Interviewer: The target is elongation factor 1-beta from Methanothrix sp., or possibly one domain of it: MPDAIDVKSRATFIPARPVASQDHEVKLMGDAAVRMRVMPESTDVDLEKLAEDIKKAVPSFARMHAIEQKPIAFGLKALIVVTIMDDKGGRSPDEIEEAVRNLPGVESVEVEEVGLI

The starting design is a 93-residue minibinder: SPSPYPSRAAIRILIRMLRKGKISASEDNYYELLELLLEFWNERDGKFSREEIEFFRPAFNFLEEQASENGFAEAFRKLRYRARDFLRYAERQ

Where do they meet?

Designer: The binder's N-terminal loop and first two helices cover target strands carrying Arg37, Met39, Leu76 and Glu107, and loops carrying Asp44 and Phe74. All structures and binding outcomes here are computed, not measured. Each candidate mutates the reference, the best binder so far.

Interviewer: What would you anticipate from p.Leu14Phe/p.Arg16Ile/p.Lys22Leu?

Designer: A large predicted decline, with no reliable binding mode. In the reference, Leu14 rests against the target's Ala73, Phe74 and Leu76, while Arg16 and Lys22 form salt bridges to its Glu107 and Asp44. Hydrophobic replacements cannot pair with those acids, a plausible cost.

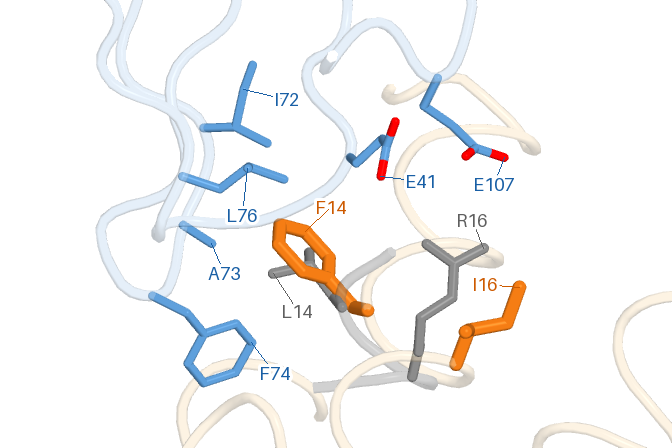
Mutations p.Leu14Phe/p.Arg16Ile near target Phe74, Leu76 and Glu107, with old side chains gray, new ones orange and target residues blue. Dashes in these pictures mark polar contacts in a single prediction; the discussion ignores those that don't recur across predictions.

Interviewer: Does p.Ser7Asn/p.Tyr30Leu/p.Glu32His lose affinity?

Designer: No, it gains predicted affinity and becomes the reference. Ser7 only grazes the target, whereas the longer Asn7 hydrogen-bonds to its Glu110. His32 lies against target Phe74 as Glu32 does, and position 30 makes no lasting contact either way. The new bond may help, though no mutation is isolated.

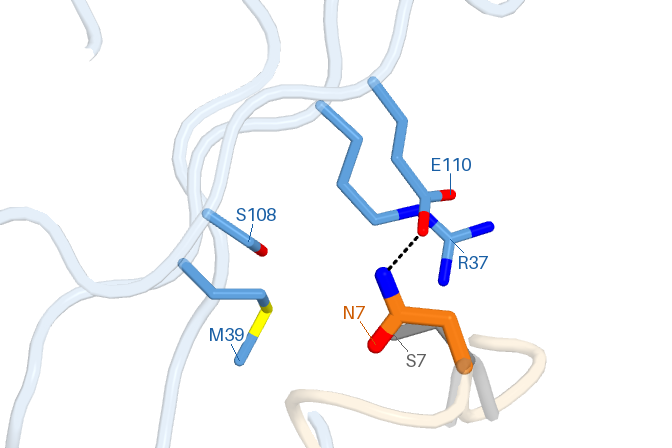
Mutation p.Ser7Asn beside target Arg37, Met39 and Glu110.

Interviewer: Does p.Asn7Glu/p.Ala9Leu/p.Arg16Ser bind better than the reference?

Designer: No, predicted affinity is far poorer, and the placement is uncertain. Glu7 could repel target Glu110, leucine may crowd target Met39 where Ala9 fits, and serine cannot replace Arg16's salt bridge.

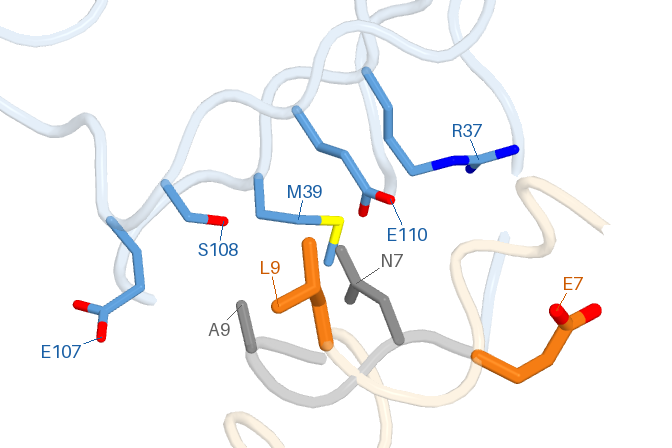
Mutations p.Asn7Glu/p.Ala9Leu near target Met39 and Glu110.

Interviewer: What do you expect from p.Asn7His/p.Ile13Trp/p.Leu14Tyr?

Designer: A steep predicted decline, with the binder sitting differently. Trp13 retains Ile13's contacts with target Met39, Leu76 and Glu107 and bonds to the Pro40 backbone. But His7 loses the Glu110 bond, and Tyr14 merely brushes target Phe74. The rings may be too bulky for the original fit.

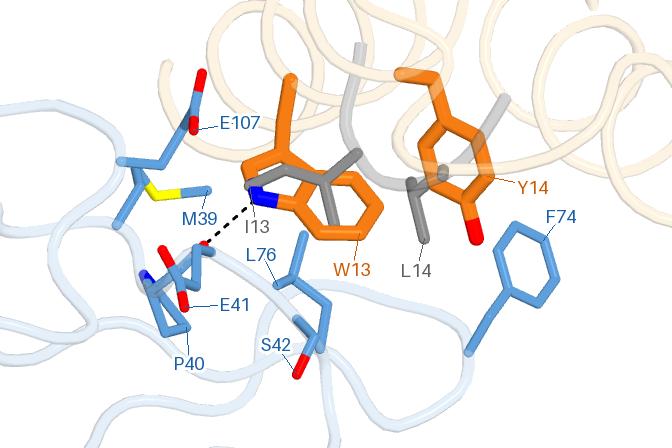
Mutations p.Ile13Trp/p.Leu14Tyr near target Met39, Pro40, Phe74 and Leu76.

Interviewer: Is affinity lost with p.Ala9Gly/p.Arg16Phe/p.Ile23Val?

Designer: Yes, heavily in the prediction, and no dependable complex emerges. Glycine removes the methyl touching target Met39 and may loosen the helix. Phe16 cannot reproduce arginine's bonds to target Glu107 and the Glu41 backbone, and Val23 shortens a side chain touching target Phe74.

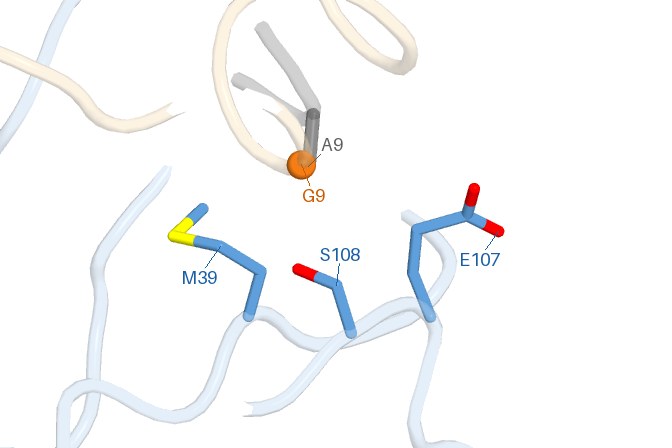
Mutation p.Ala9Gly beside target Met39, Glu107 and Ser108.

Interviewer: Does p.Ala10Leu/p.Ile13Ser/p.His32Thr improve on the reference?

Designer: No, it is predicted to bind far worse, without a clear position. Ala10 sits against target Met39, perhaps with little spare room, and serine removes most of Ile13's nonpolar surface. Thr32 may also cover target Phe74 less well.

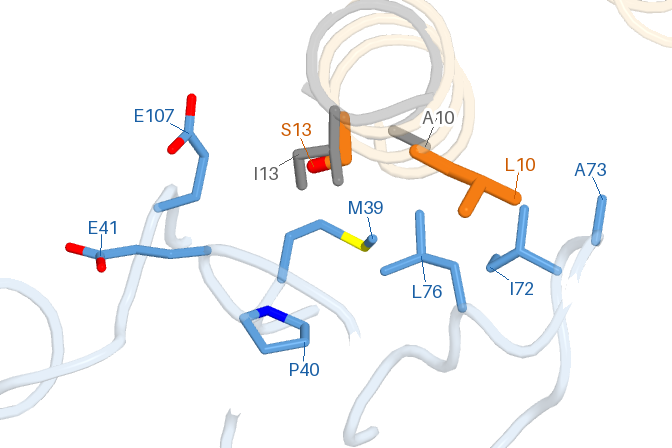
Mutations p.Ile13Ser/p.Ala10Leu, overlaid on the reference pose, near target Met39 and Leu76.

Interviewer: How would p.Pro6Lys/p.Ile13Trp/p.His32Ile fare?

Designer: Predicted binding falls sharply, and the docking is unreliable. Pro6 hardly touches target Arg37, but lysine would bring a like charge nearby. His32's ring leaves target Phe74, and Trp13 again appears in a poor candidate, suggesting limited space there.

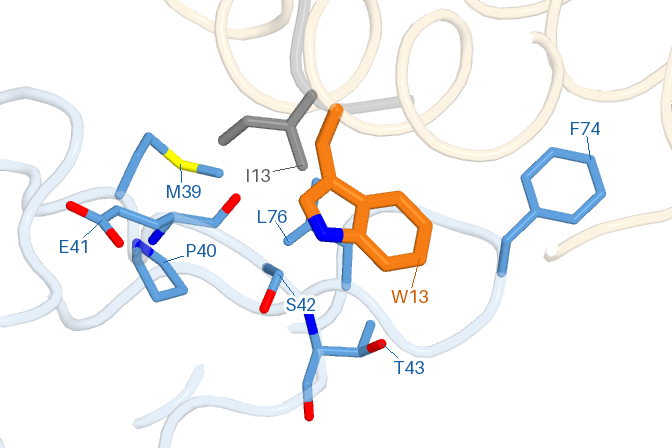
Mutation p.Ile13Trp, overlaid on the reference pose, near target Met39, Glu41 and Leu76.

Interviewer: Does p.Ile13Met/p.Met17Phe/p.Leu36Val weaken binding?

Designer: Yes, greatly, by a prediction that offers no trustworthy arrangement. Ile13 lies on target Met39 and Leu76, Met17 on target Thr43, and Leu36 at the fringe. All stay hydrophobic, so shape may matter, but the contacts leave the cause open.

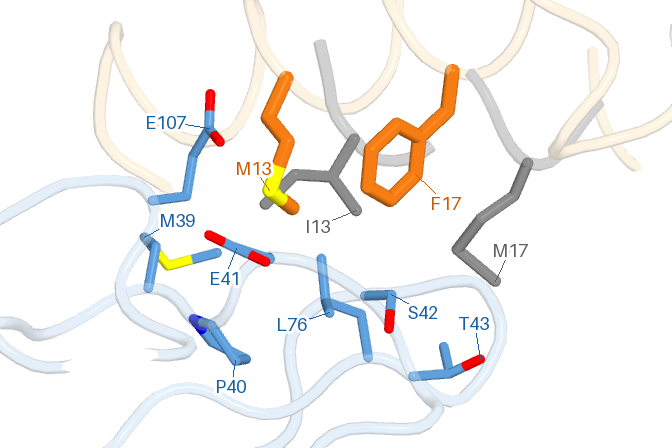
Mutations p.Ile13Met/p.Met17Phe near target Met39, Thr43 and Leu76.

Interviewer: Is p.Tyr5Val/p.Ile23Gly/p.Leu33Phe a tighter binder than the reference?

Designer: No, it is modelled as much weaker. Val5 keeps the backbone bond to target Arg37, but Asn7's bond to target Glu110 goes. Gly23 and His32 lose target Phe74, and Phe33 only skims it. Binder Leu18 now touches that ring, apparently without compensating.

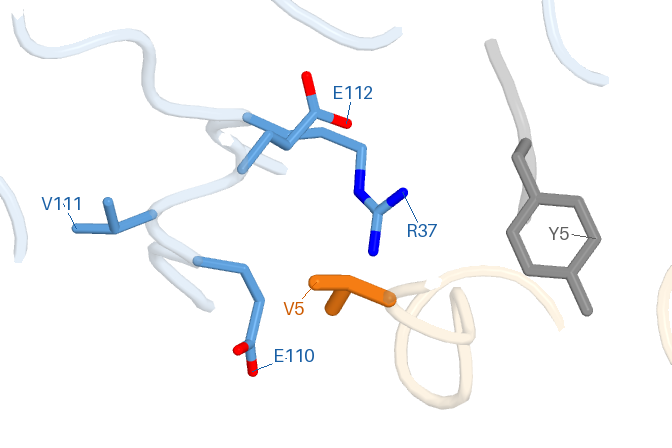
Mutation p.Tyr5Val near target Arg37, Glu110 and Glu112, with the old binder overlaid on the new pose.

Interviewer: What would you anticipate from p.Ser3Leu/p.Ile13Val/p.Arg44Leu?

Designer: A predicted improvement, making this the reference. Unlike Ser3, Leu3 settles against target Arg37, Glu110 and Glu112, whose side chains offer nonpolar stems. Binder Pro4 gains a backbone bond to Arg37, and Asn7 also leans on it. Val13 gives up target Met39 but keeps Glu41, Leu76 and Glu107, while binder position 44 stays off the interface. A better-anchored N-terminal loop is a plausible explanation.

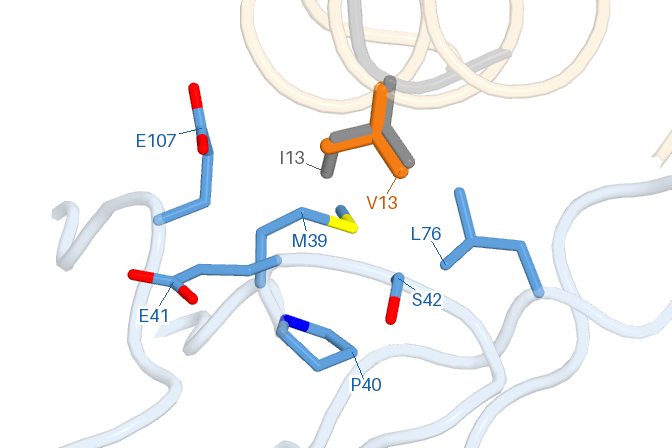
Mutation p.Ile13Val among target Met39, Glu41, Leu76 and Glu107.

Interviewer: Does p.Pro6Val/p.Phe55Tyr/p.Glu69Arg lose affinity?

Designer: Yes, predicted affinity drops. None of these positions holds the target in the reference, and Val6 barely reaches it. Yet Leu3 leaves target Arg37 and Glu110, and Tyr5 loses its Arg37 hydrogen bond. Proline's rigidity may help organize the loop.

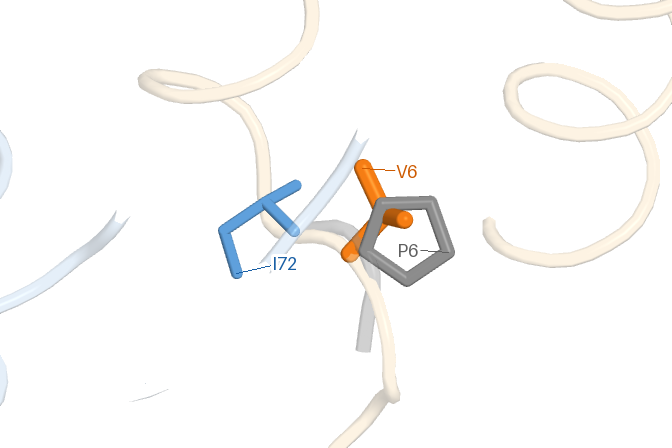
Mutation p.Pro6Val near target Ile72, with the old binder overlaid on the new pose.

Interviewer: Does p.Pro4Ala/p.Arg12Ile/p.Lys22Arg outperform the reference?

Designer: No, its expected affinity is poorer. Arg22 preserves the salt bridge to target Asp44, but Ile12 forfeits the one to target Glu107. Ala4 loses the backbone bond to target Arg37, and Leu3 moves to target Pro71.

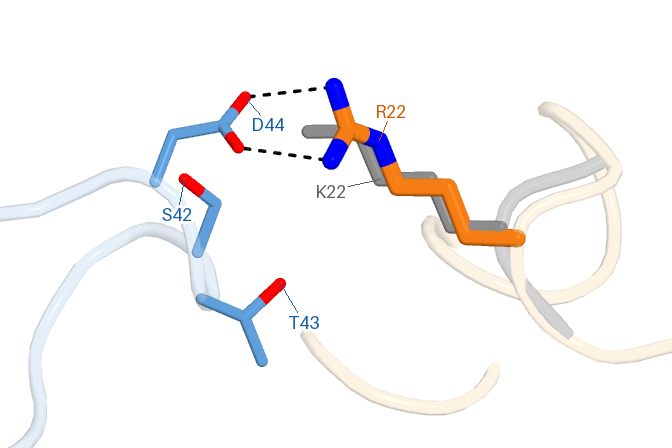
Mutation p.Lys22Arg beside target Thr43 and Asp44.

Interviewer: What do you expect from p.Leu3Ile/p.Asn7Phe/p.Leu33Met?

Designer: A decline in modelled binding. Met33 still touches target Phe74, but Ile3 makes no lasting contact and Phe7 cannot hydrogen-bond to target Glu110. Binder Pro4 and Tyr5 lose bonds to Arg37 too, suggesting that the loop's contacts depend on one another.

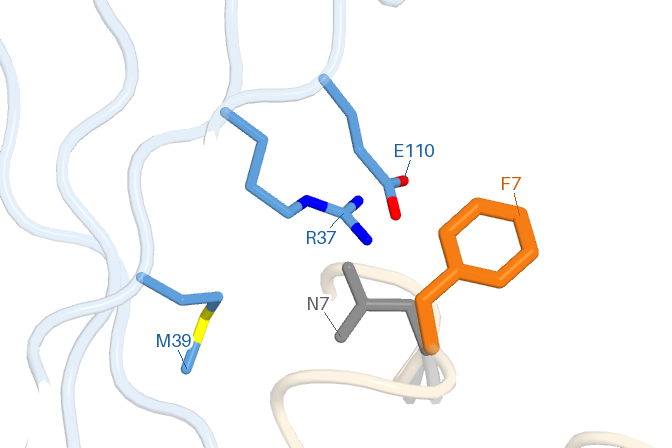
Mutation p.Asn7Phe near target Arg37, Met39 and Glu110.

Interviewer: Is affinity lost with p.Arg12Lys/p.Ile23Leu/p.Leu33Met?

Designer: Yes, the prediction is weaker. Leu23 and Met33 maintain contact with target Phe74, but Lys12 loses the bridge to target Glu107, so arginine's reach may matter beyond its charge. Leu3 and Pro4 also slip from target Arg37, for no evident reason.

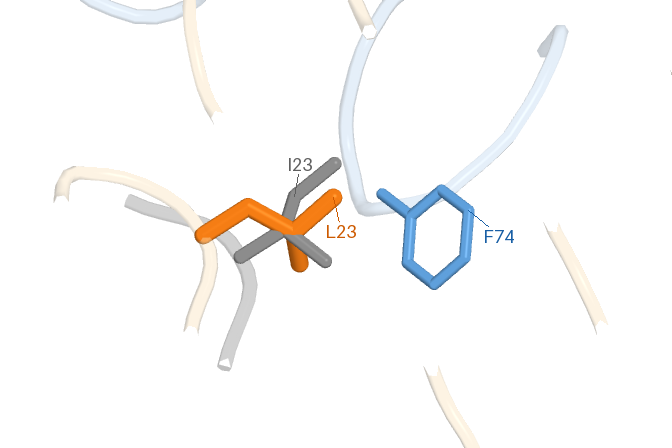
Mutation p.Ile23Leu beside target Phe74.

Interviewer: Does p.Leu3Arg/p.Ala9Gln/p.Val13Ser bind better than the reference?

Designer: No, far worse in the prediction, with no convincing placement. Polar groups replace the nonpolar ones facing target Arg37, Met39 and Leu76. Arg3 might also repel Arg37, despite the neighboring glutamates.

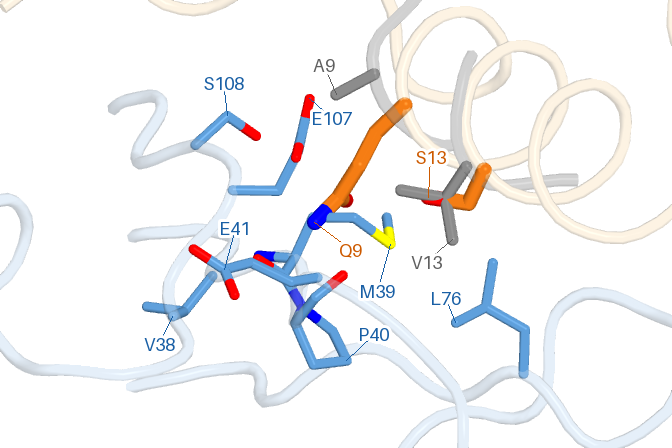
Mutations p.Ala9Gln/p.Val13Ser, overlaid on the reference pose, near target Met39, Leu76 and Glu107.

Interviewer: How would p.Pro4Glu/p.Tyr5Trp/p.Leu36Glu fare?

Designer: Predicted binding declines steeply and the binder shifts. In the reference, Tyr5 hydrogen-bonds to target Arg37 and Glu112 and lies against Lys70 and Ile72. Trp5, larger and lacking the hydroxyl, keeps none of this. Glu4 detaches too, and Glu36 meets target Ile5, outside the site.

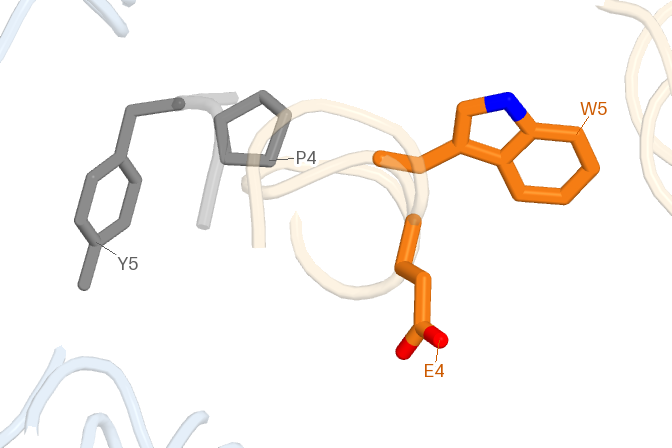
Mutations p.Tyr5Trp/p.Pro4Glu, with the old binder overlaid on the new pose and no target residue near enough to draw.

Interviewer: Does p.Pro4Ser/p.Asp28Glu/p.His32Met weaken binding?

Designer: Yes, computed affinity falls. Met32 keeps touching target Phe74, and position 28 stays clear of the target. Ser4, however, loses the bond to target Arg37, and Leu3 and Tyr5 lose contacts with it. As with alanine and glutamate here, the loop may miss proline's stiffness.

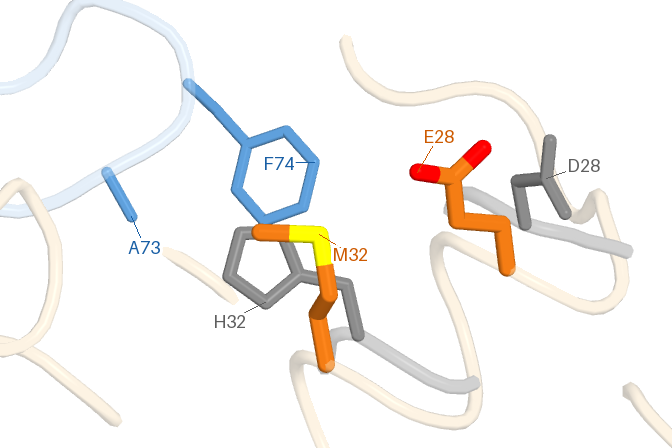
Mutations p.His32Met/p.Asp28Glu, shown with target Ala73 and Phe74.

Interviewer: Does p.Pro2Ala/p.Leu3Tyr/p.Leu36Phe improve on the reference?

Designer: No, predicted affinity is poorer. Position 2 is marginal, while Tyr3 moves to target Pro71 and Ile72, bonding to the latter's backbone, and Phe36 gains target Ile72 and Ala73. These additions seem not to repay the Arg37 contacts lost by Leu3, Pro4 and Tyr5.

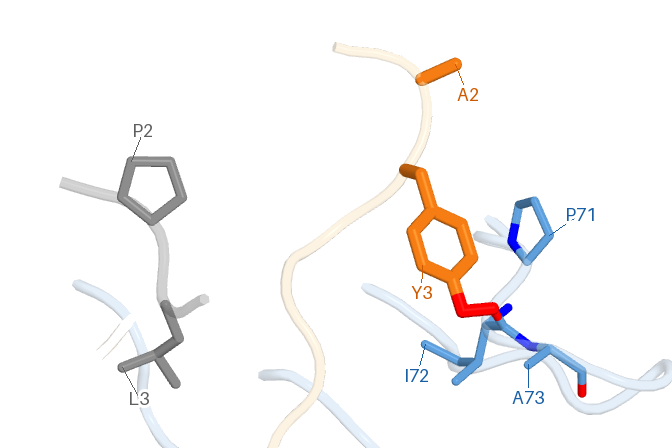
Mutations p.Leu3Tyr/p.Pro2Ala near target Pro71, Ile72 and Ala73, with the old binder overlaid on the new pose.

Interviewer: What would you anticipate from p.Ala10Asn/p.Leu33Phe/p.Leu36Gln?

Designer: A large predicted decline, leaving the binding mode unresolved. Asn10, like leucine, may be too large beside target Met39. Phe33 could disturb Leu33's fit against target Phe74, and Gln36 adds polarity at that patch's edge.

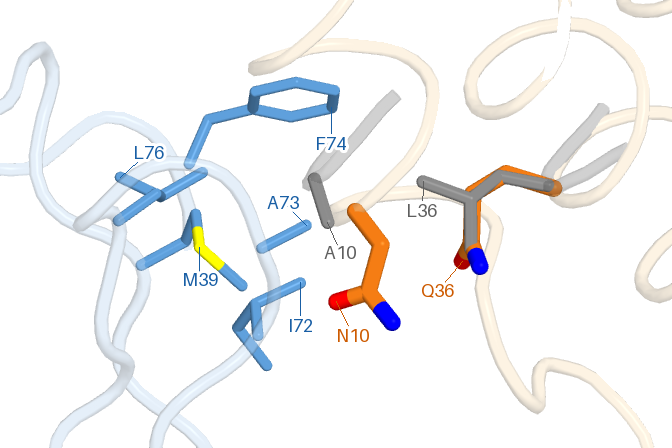
Mutations p.Ala10Asn/p.Leu36Gln, overlaid on the reference pose, near target Met39, Ala73 and Phe74.

Interviewer: Which design is best overall?

Designer: The one carrying p.Ser3Leu/p.Ser7Asn/p.Ile13Val/p.Tyr30Leu/p.Glu32His/p.Arg44Leu, which has a confidently modelled interface and better predicted binding than the start: SPLPYPNRAAIRVLIRMLRKGKISASEDNLYHLLELLLEFWNELDGKFSREEIEFFRPAFNFLEEQASENGFAEAFRKLRYRARDFLRYAERQ

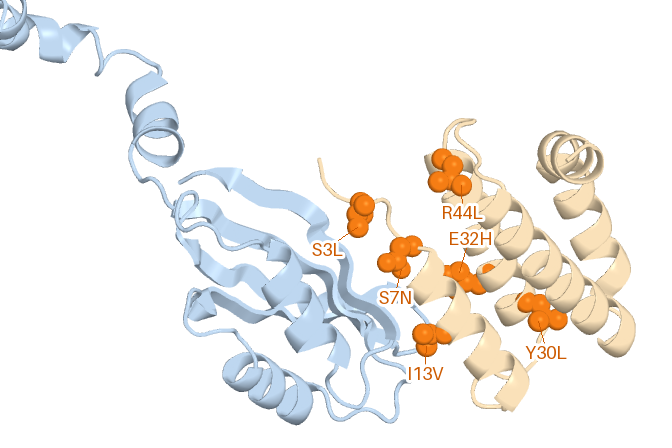
The final complex, with the target pale blue, the binder pale orange and side chains differing from the start as orange spheres.

Interviewer: What does this target want from a binder?

Designer: The predictions favor a firm loop along the target's Arg37, Glu110 and Glu112: Leu3 for packing, Pro4 and probably Pro6 for rigidity, and Tyr5 and Asn7 for hydrogen bonds. On the first helix, they favor small Ala9 and Ala10 against target Met39, and compact aliphatic Val13 and Leu14 against target Leu76. Binder Arg12 and Arg16 pair with target Glu107, and a positive residue at 22 pairs with target Asp44. Binder Ile23, Asn29, His32 and Leu33 surround target Phe74.

Since the mutations come in groups, individual preferences remain inferences. The predictions argue against replacing either arginine, enlarging the alanines, putting aromatics at 13 or 14 or serine at 13, and trading the loop's hold on target Arg37 for contacts elsewhere.